# Side-chain replacements in a minibinder for an Actinomadura DUF6879 protein

The target was a DUF6879 domain-containing protein from Actinomadura.

Target sequence: MARLSPDEFAARFRGAFAQSAYRLEQFDHYVASNEVEPFRIFLSGRQPDATWREPWKAFVESVLAEGRTMARVHVVTEPLTDYAAFEITCVYPANVEAGEDVRILPRHAAAGLDLPAKDYWLLDSARVAVMDYDADGNWLSVDVTDEPDIVEHSCRARDTAMAAATPLNTYLAQIKESTEELGHGRPHRRAS

Starting binder: NTEENMTEEQKERYEFLLIFAKIVRQRMDEAGSKDGSDPEEYERYKKQFQELLEKLREIEEEA

Computed backbone of the complex, before any changes:
Amino acid sequence: MARLSPDEFAARFRGAFAQSAYRLEQFDHYVASNEVEPFRIFLSGRQPDATWREPWKAFVESVLAEGRTMARVHVVTEPLTDYAAFEITCVYPANVEAGEDVRILPRHAAAGLDLPAKDYWLLDSARVAVMDYDADGNWLSVDVTDEPDIVEHSCRARDTAMAAATPLNTYLAQIKESTEELGHGRPHRRAS
Amino acid sequence: NTEENMTEEQKERYEFLLIFAKIVRQRMDEAGSKDGSDPEEYERYKKQFQELLEKLREIEEEA
């Protein structure tokens, strides 16, 4: 098992997999410097400009053009925290547009699925980068391992989480339909 | 149906407002619930929710 700083892991990430990368995210809040201003704008009820998403979108597009795949499950508390709402509205749509398979898993549905306690990247279904965060969502370090039991559990957890989770666009459509109903959405013309 | 007549910019703004309005409604419901009751916060979220619904209607009328 090798421990890396966030910067070391980020610098090596593109070369860390040749076929597939899967991410499990389980927190309702993370601290990321590039999200501070967009999140503040979101909290004010305005849609932030999406230009800050272009580096990740370009990265995903380039690895998919090479025939690799990327997927992600984010476990969220419902009703959504402000941060989770920001993620699904202002962050993840760019991931999906680039071809990343992003799915949302309500925490109550995640209960009993035997998911690992920590976030992780599963790389080529053969290596696990275990993410270490503090209680406030600051990324501290990454432990990379190929220990068979950890890899096996991580693969099962991926399969279970992916099967239980809802694709992002389906999840968003459900929210949008709910709002339309609350606003007394326009009725279809009907015989009275 | 209404979304079929919108520009891309109108669609993006409309869909954003649909989601944001849901979040505000959830905050309104929390503020009004027995265990989380806060009449002042409830009225603020209710007003905000009503304003968001009006913005949605305005986009529909522009389309």

None of these binders was made or tested, so all structures and binding effects are predictions.

## 1. E3Y + L18Y

E3Y + L18Y was predicted to bind far worse than the starting binder, which remained the parent sequence. In a binder loop, E3 had sat near the like-charged target E180, whereas Y3 lay against target P187. On helix 1, L18 had touched target K176, T179 and E180, with a backbone hydrogen bond to T179. Y18 kept only K176, reaching target L182, R186 and P187 as the pose shifted. The rearrangement may have cost more than removing the repulsion gained.

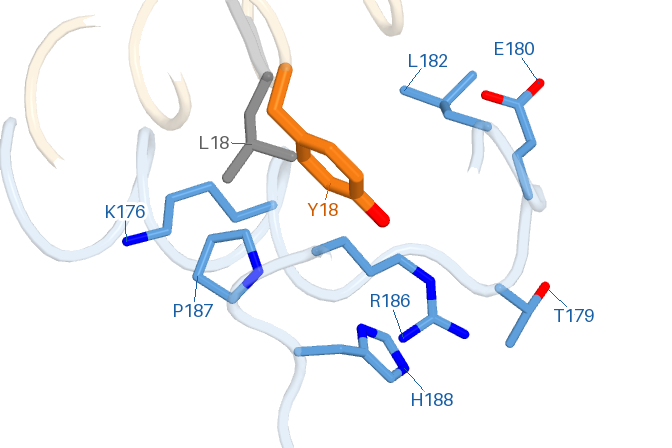
L18Y, with the old side chain in gray, the new one in orange, and target residues including K176, T179, E180 and P187 in blue. Each close-up shows one of several predicted models, with close polar atoms joined by dashes; the text counts only contacts that most of the models share.

## 2. L18Y + I19K

With L18Y + I19K, predicted binding was greatly reduced, and the binder could not be placed reliably. I19, on helix 1, had nestled among target T89, L172, I175 and K176. Lysine there would bring a charge into largely nonpolar surroundings, beside another lysine. That was a plausible cause, although L18Y may also have contributed.

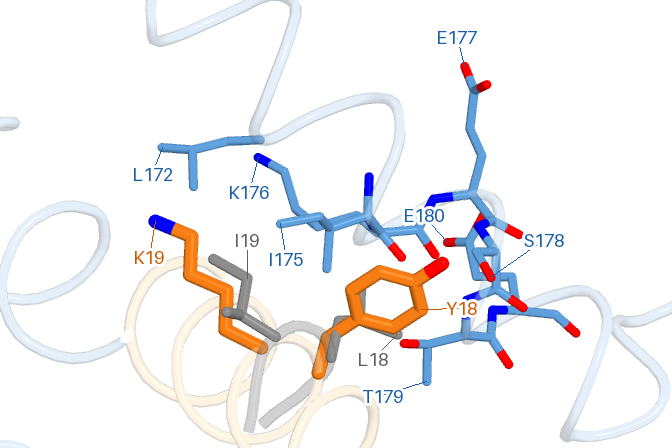
L18Y + I19K laid onto the parent pose, near target L172, I175, K176 and T179.

## 3. L18V + K22L

The L18V + K22L variant was predicted to bind much worse and had no dependable pose. Binder K22, on helix 1, had rested against target I175 and S178 and hydrogen-bonded to S178. A leucine side chain cannot form that bond, while valine shortened the reach of position 18, so either replacement could have loosened the fit.

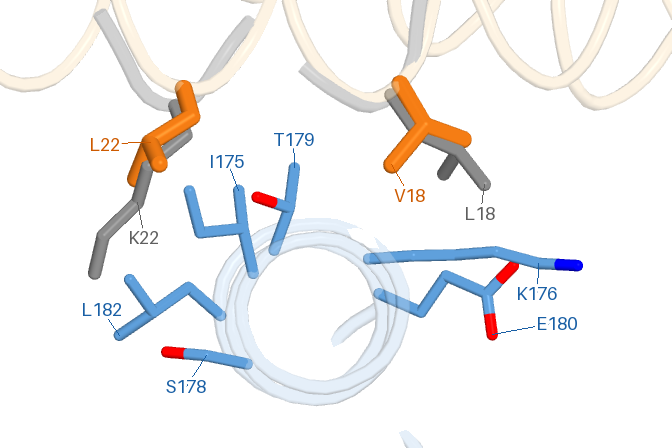
L18V + K22L beside target I175, K176, S178 and T179.

## 4. F16I + R27M

Predicted binding fell sharply with F16I + R27M, leaving the placement uncertain. On helix 1, F16 had covered target F42, G45, R46 and Q47. Binder R27 had hydrogen-bonded to the backbone of target L80 and formed a salt bridge with target D82. Isoleucine lacks the broad ring and methionine the hydrogen-bond donors, so two attachment points were probably weakened together.

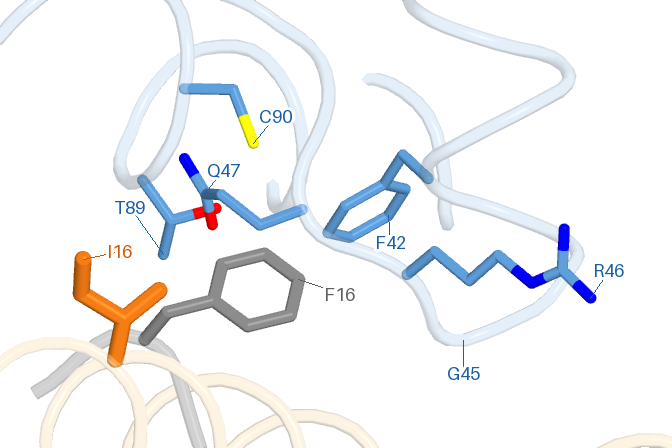
F16I among target F42, G45, R46 and Q47.

## 5. F20W + R25I

F20W + R25I, both on helix 1, greatly reduced predicted binding. Binder F20 had lain against target F42 and G45, and R25 against target L182. Tryptophan may have been too bulky, or branched isoleucine a poor substitute for a long, flexible chain. No trustworthy pose emerged to distinguish these possibilities.

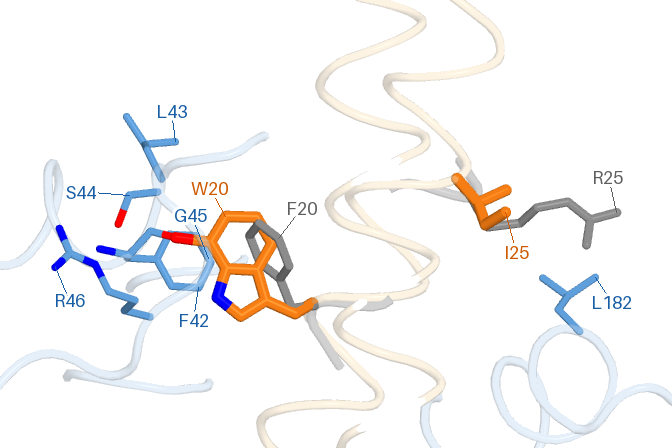
F20W + R25I with target F42, G45 and L182.

## 6. E15Y + F49W

The binder carrying E15Y + F49W was predicted to bind far worse. On helix 1, Y15 touched target L172, A173 and K176 but gave up the salt bridge that E15 had made with K176. On helix 2, F49 had met target L182, whereas W49 found no lasting contact in the shifted pose. The added aromatic surface apparently did not repay those losses.

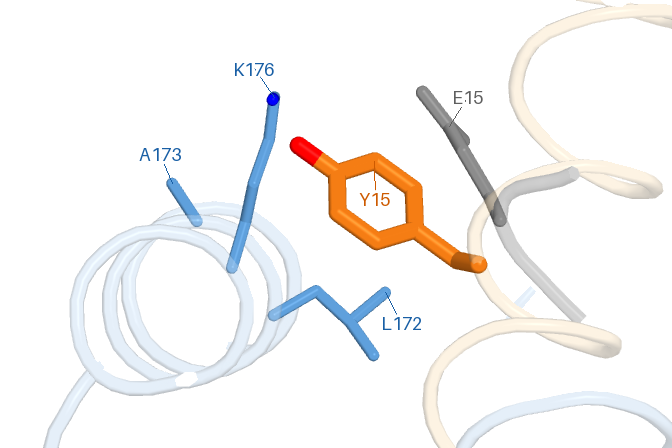
E15Y next to target L172, A173 and K176.

## 7. E12Y + Q26Y

For E12Y + Q26Y, predicted binding was much reduced, with no reliable bound arrangement. Both helix 1 residues had played modest parts, E12 grazing target Q47 and Q26 leaning on target P79. Those contacts did not explain so large a drop.

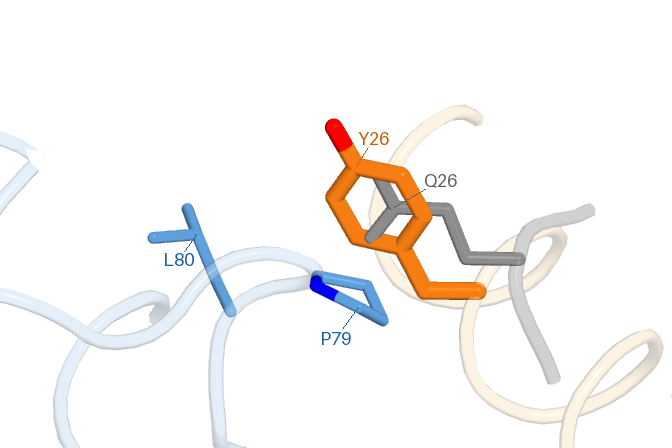
Q26Y near target P79 and L80.

## 8. R25K + M28V

R25K + M28V was predicted to bind better and became the parent sequence. Binder K25 rested on target L182 as R25 had, preserving a positive charge on a flexible hydrocarbon stem. Position 28, also on helix 1, made no consistent target contact before or after. The contacts did not account for the gain, and neither replacement could be credited alone.

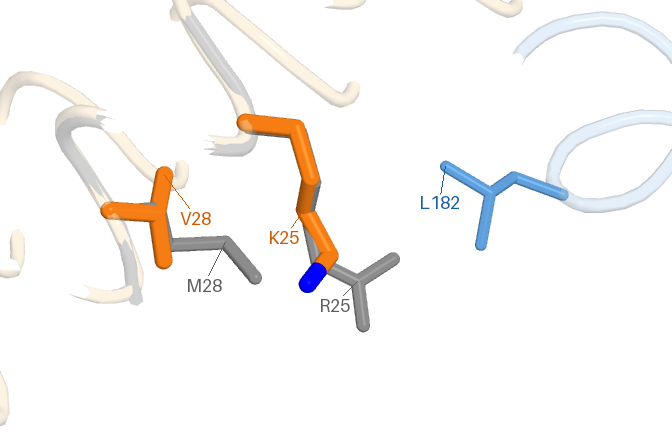
R25K + M28V with target L182.

## 9. R13Q + R44K

Predicted binding was reduced by R13Q + R44K, so the pair was not kept. Binder position 13, on helix 1, only brushed target Q47 in either form, and position 44, on helix 2, had no persistent target partner. The pose moved, with binder F16 trading target G45 for C90 and L18 leaving target K176, so the effect may have been indirect.

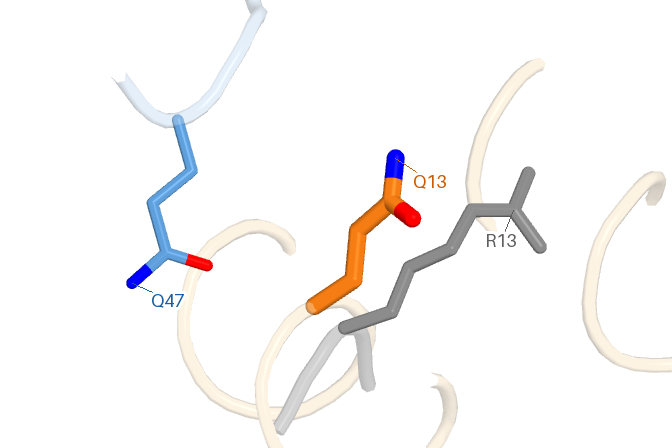
R13Q beside target Q47.

## 10. L18K + R57A

L18K + R57A was predicted to bind much worse than the parent sequence and yielded no credible pose. Lysine replaced a leucine that had lain against target K176, possibly introducing repulsion. Binder R57, on helix 2, had only skimmed target G183, but its removal could not be ruled out as a cause.

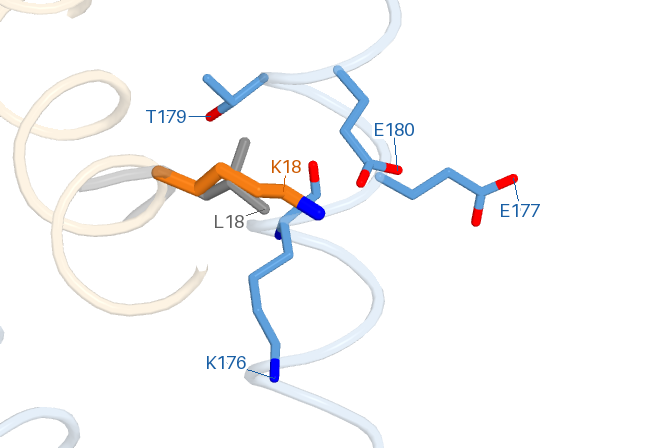
L18K overlaid on the parent pose, with target K176, E177, T179 and E180.

## 11. L18R + I19D

A large loss of predicted binding followed L18R + I19D, and the binder's position was unresolved. Two neighboring hydrophobic residues became charged, and aspartate would be costly to bury against target L172 and I175. Together with step 2, this suggested that binder position 19 disfavored either charge, although position 18 changed both times.

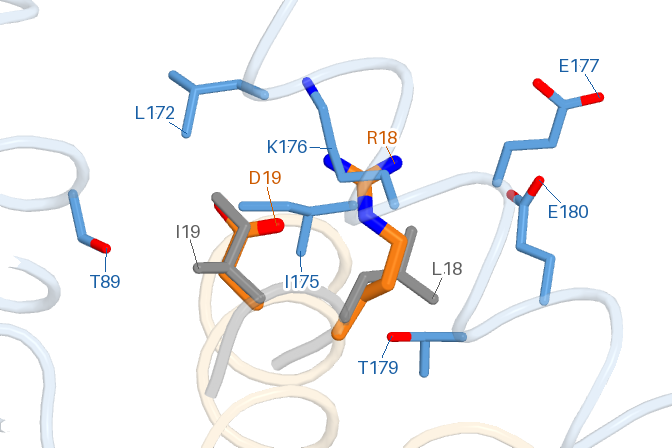
L18R + I19D superimposed on the parent pose, among target T89, L172, I175 and K176.

## 12. F20Y + Q26M

F20Y + Q26M left predicted binding essentially unchanged, and the parent sequence stayed. Binder Y20 held on to target F42 but not G45, while M26 met target P79 as glutamine had. In the shifted pose, binder K22 gained a hydrogen bond to the backbone of target K176, and L18 lost its backbone bond to target T179. The gains and losses may have canceled.

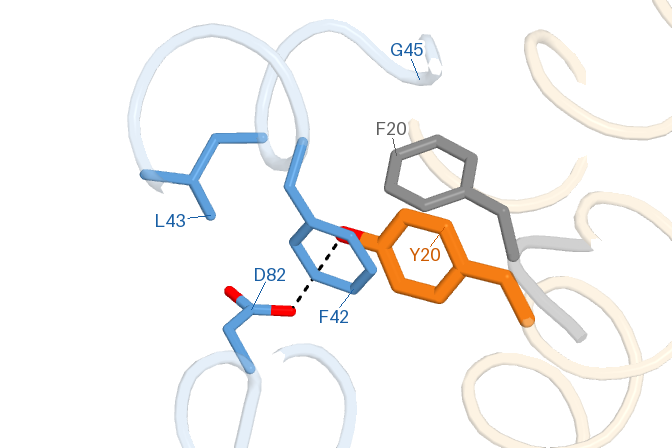
F20Y near target F42, L43, G45 and D82.

## 13. R27K + L56D

With R27K + L56D, the binder was predicted to bind far worse and lacked a well-defined pose. Lysine kept the charge at position 27 but may not have bridged target L80 and D82 as arginine's forked end had. Binder L56 had scarcely reached target T179, yet aspartate, a poor helix former, could have destabilized helix 2 itself.

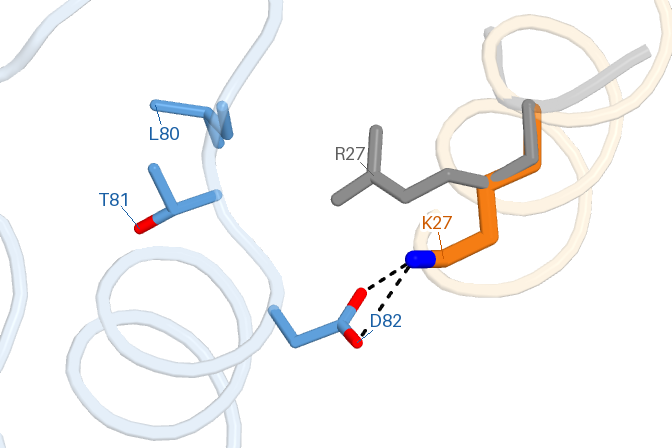
R27K beside target L80, T81 and D82.

## 14. L18F + F20Y

Predicted binding was about the same with L18F + F20Y, which was not carried forward. As the pose shifted, binder F18 kept target K176 and exchanged T179 and E180 for L182. Binder Y20 touched target F42 and A85 and hydrogen-bonded to D82. A ring thus seemed tolerable at position 18, making bulk alone an unlikely explanation for step 1.

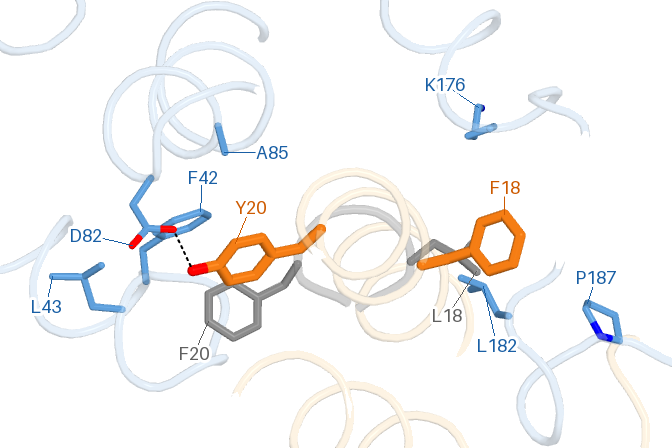
L18F + F20Y with target F42, D82, A85, K176 and L182.

## 15. E12K + F20Y

E12K + F20Y made little difference to predicted binding, so the parent sequence was retained. Despite the charge reversal, binder position 12 still only grazed target Q47. Binder Y20 again met target F42 and hydrogen-bonded to D82. The pose shift also separated binder L18 from target K176 and F16 from target G45, perhaps offsetting that bond.

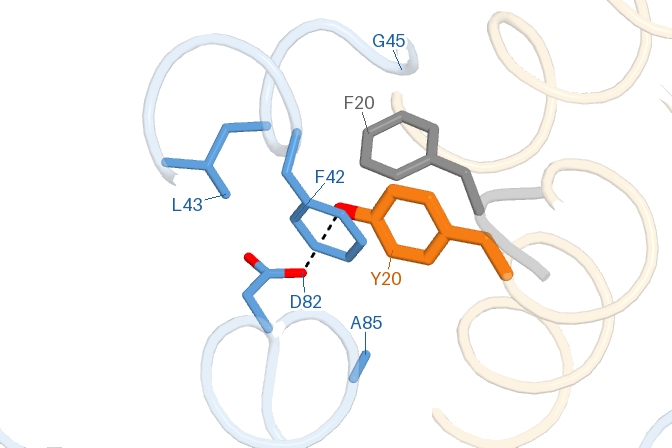
F20Y among target F42, G45, D82 and A85.

## 16. F20Y + R27Q

Predicted binding improved with F20Y + R27Q, and both replacements were kept. Binder Y20 lay against target F42 and hydrogen-bonded to its backbone. Binder Q27 preserved the bond to the backbone of target L80 and replaced the D82 salt bridge with a hydrogen bond. The pose shifted too, with binder Y14 gaining a hydrogen bond to target H184 and L18 losing its backbone bond to target T179.

The other pairs containing F20Y had been neutral, which pointed toward R27Q or the combination, though neither replacement was tried alone. Hydrogen-bond geometry may have mattered more than charge at position 27.

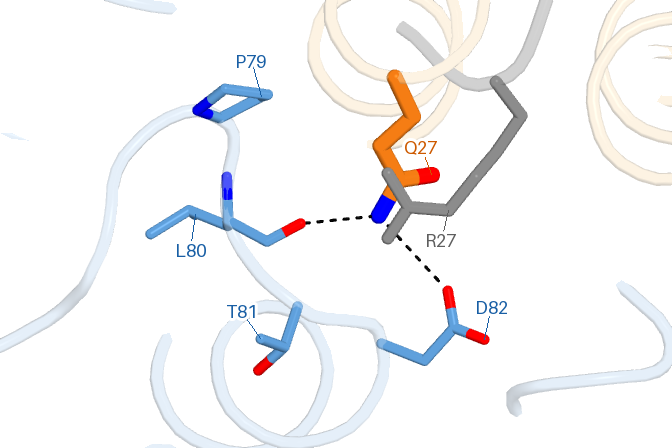
R27Q next to target P79, L80, T81 and D82.

## The final design and what the predictions favor

The best design came from step 16. It carried F20Y + R25K + R27Q + M28V and was predicted to bind far better than the starting binder, with a confidently modelled interface.

Final binder: NTEENMTEEQKERYEFLLIYAKIVKQQVDEAGSKDGSDPEEYERYKKQFQELLEKLREIEEEA

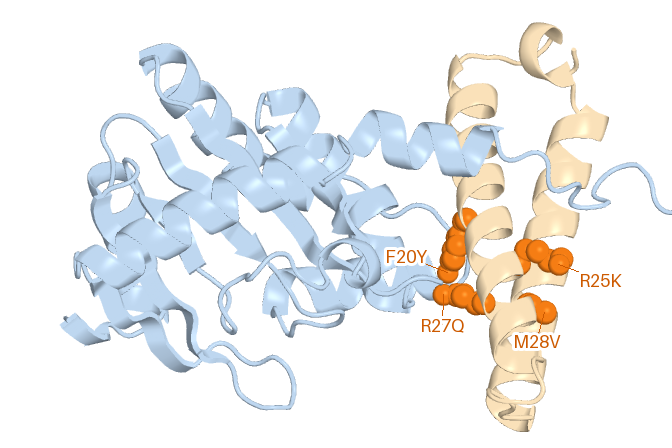
The final complex, with the target in pale blue, the binder in pale orange and the side chains that differ from the start as orange spheres.

The predictions favor a largely hydrophobic face on binder helix 1: an aromatic residue at 16 against target F42, R46, Q47, T89 and C90, an aliphatic one at 19 against target L172 and I175, and another at 23 against target L80 and A85. Leucine or phenylalanine suits position 18 beside target K176, and phenylalanine or tyrosine suits position 20 beside target F42.

Around that face, they favor well-placed polar groups. In the final model, binder K22 hydrogen-bonded to target S178 and the K176 backbone, K25 formed a salt bridge with target E180, and Q27 linked target L80 and D82. Helix 2 held the target's L182–H184 loop through nonpolar F49, L53 and L56 and hydrogen bonds from R57 and E60.

The predictions disfavor charges at binder positions 18, 19 and 56, loss of the F16 ring or the E15 carboxylate, nonpolar replacements at 22 and 27, and tryptophan at 20 or 49. Each of these cautions is an inference, because every replacement came with a partner.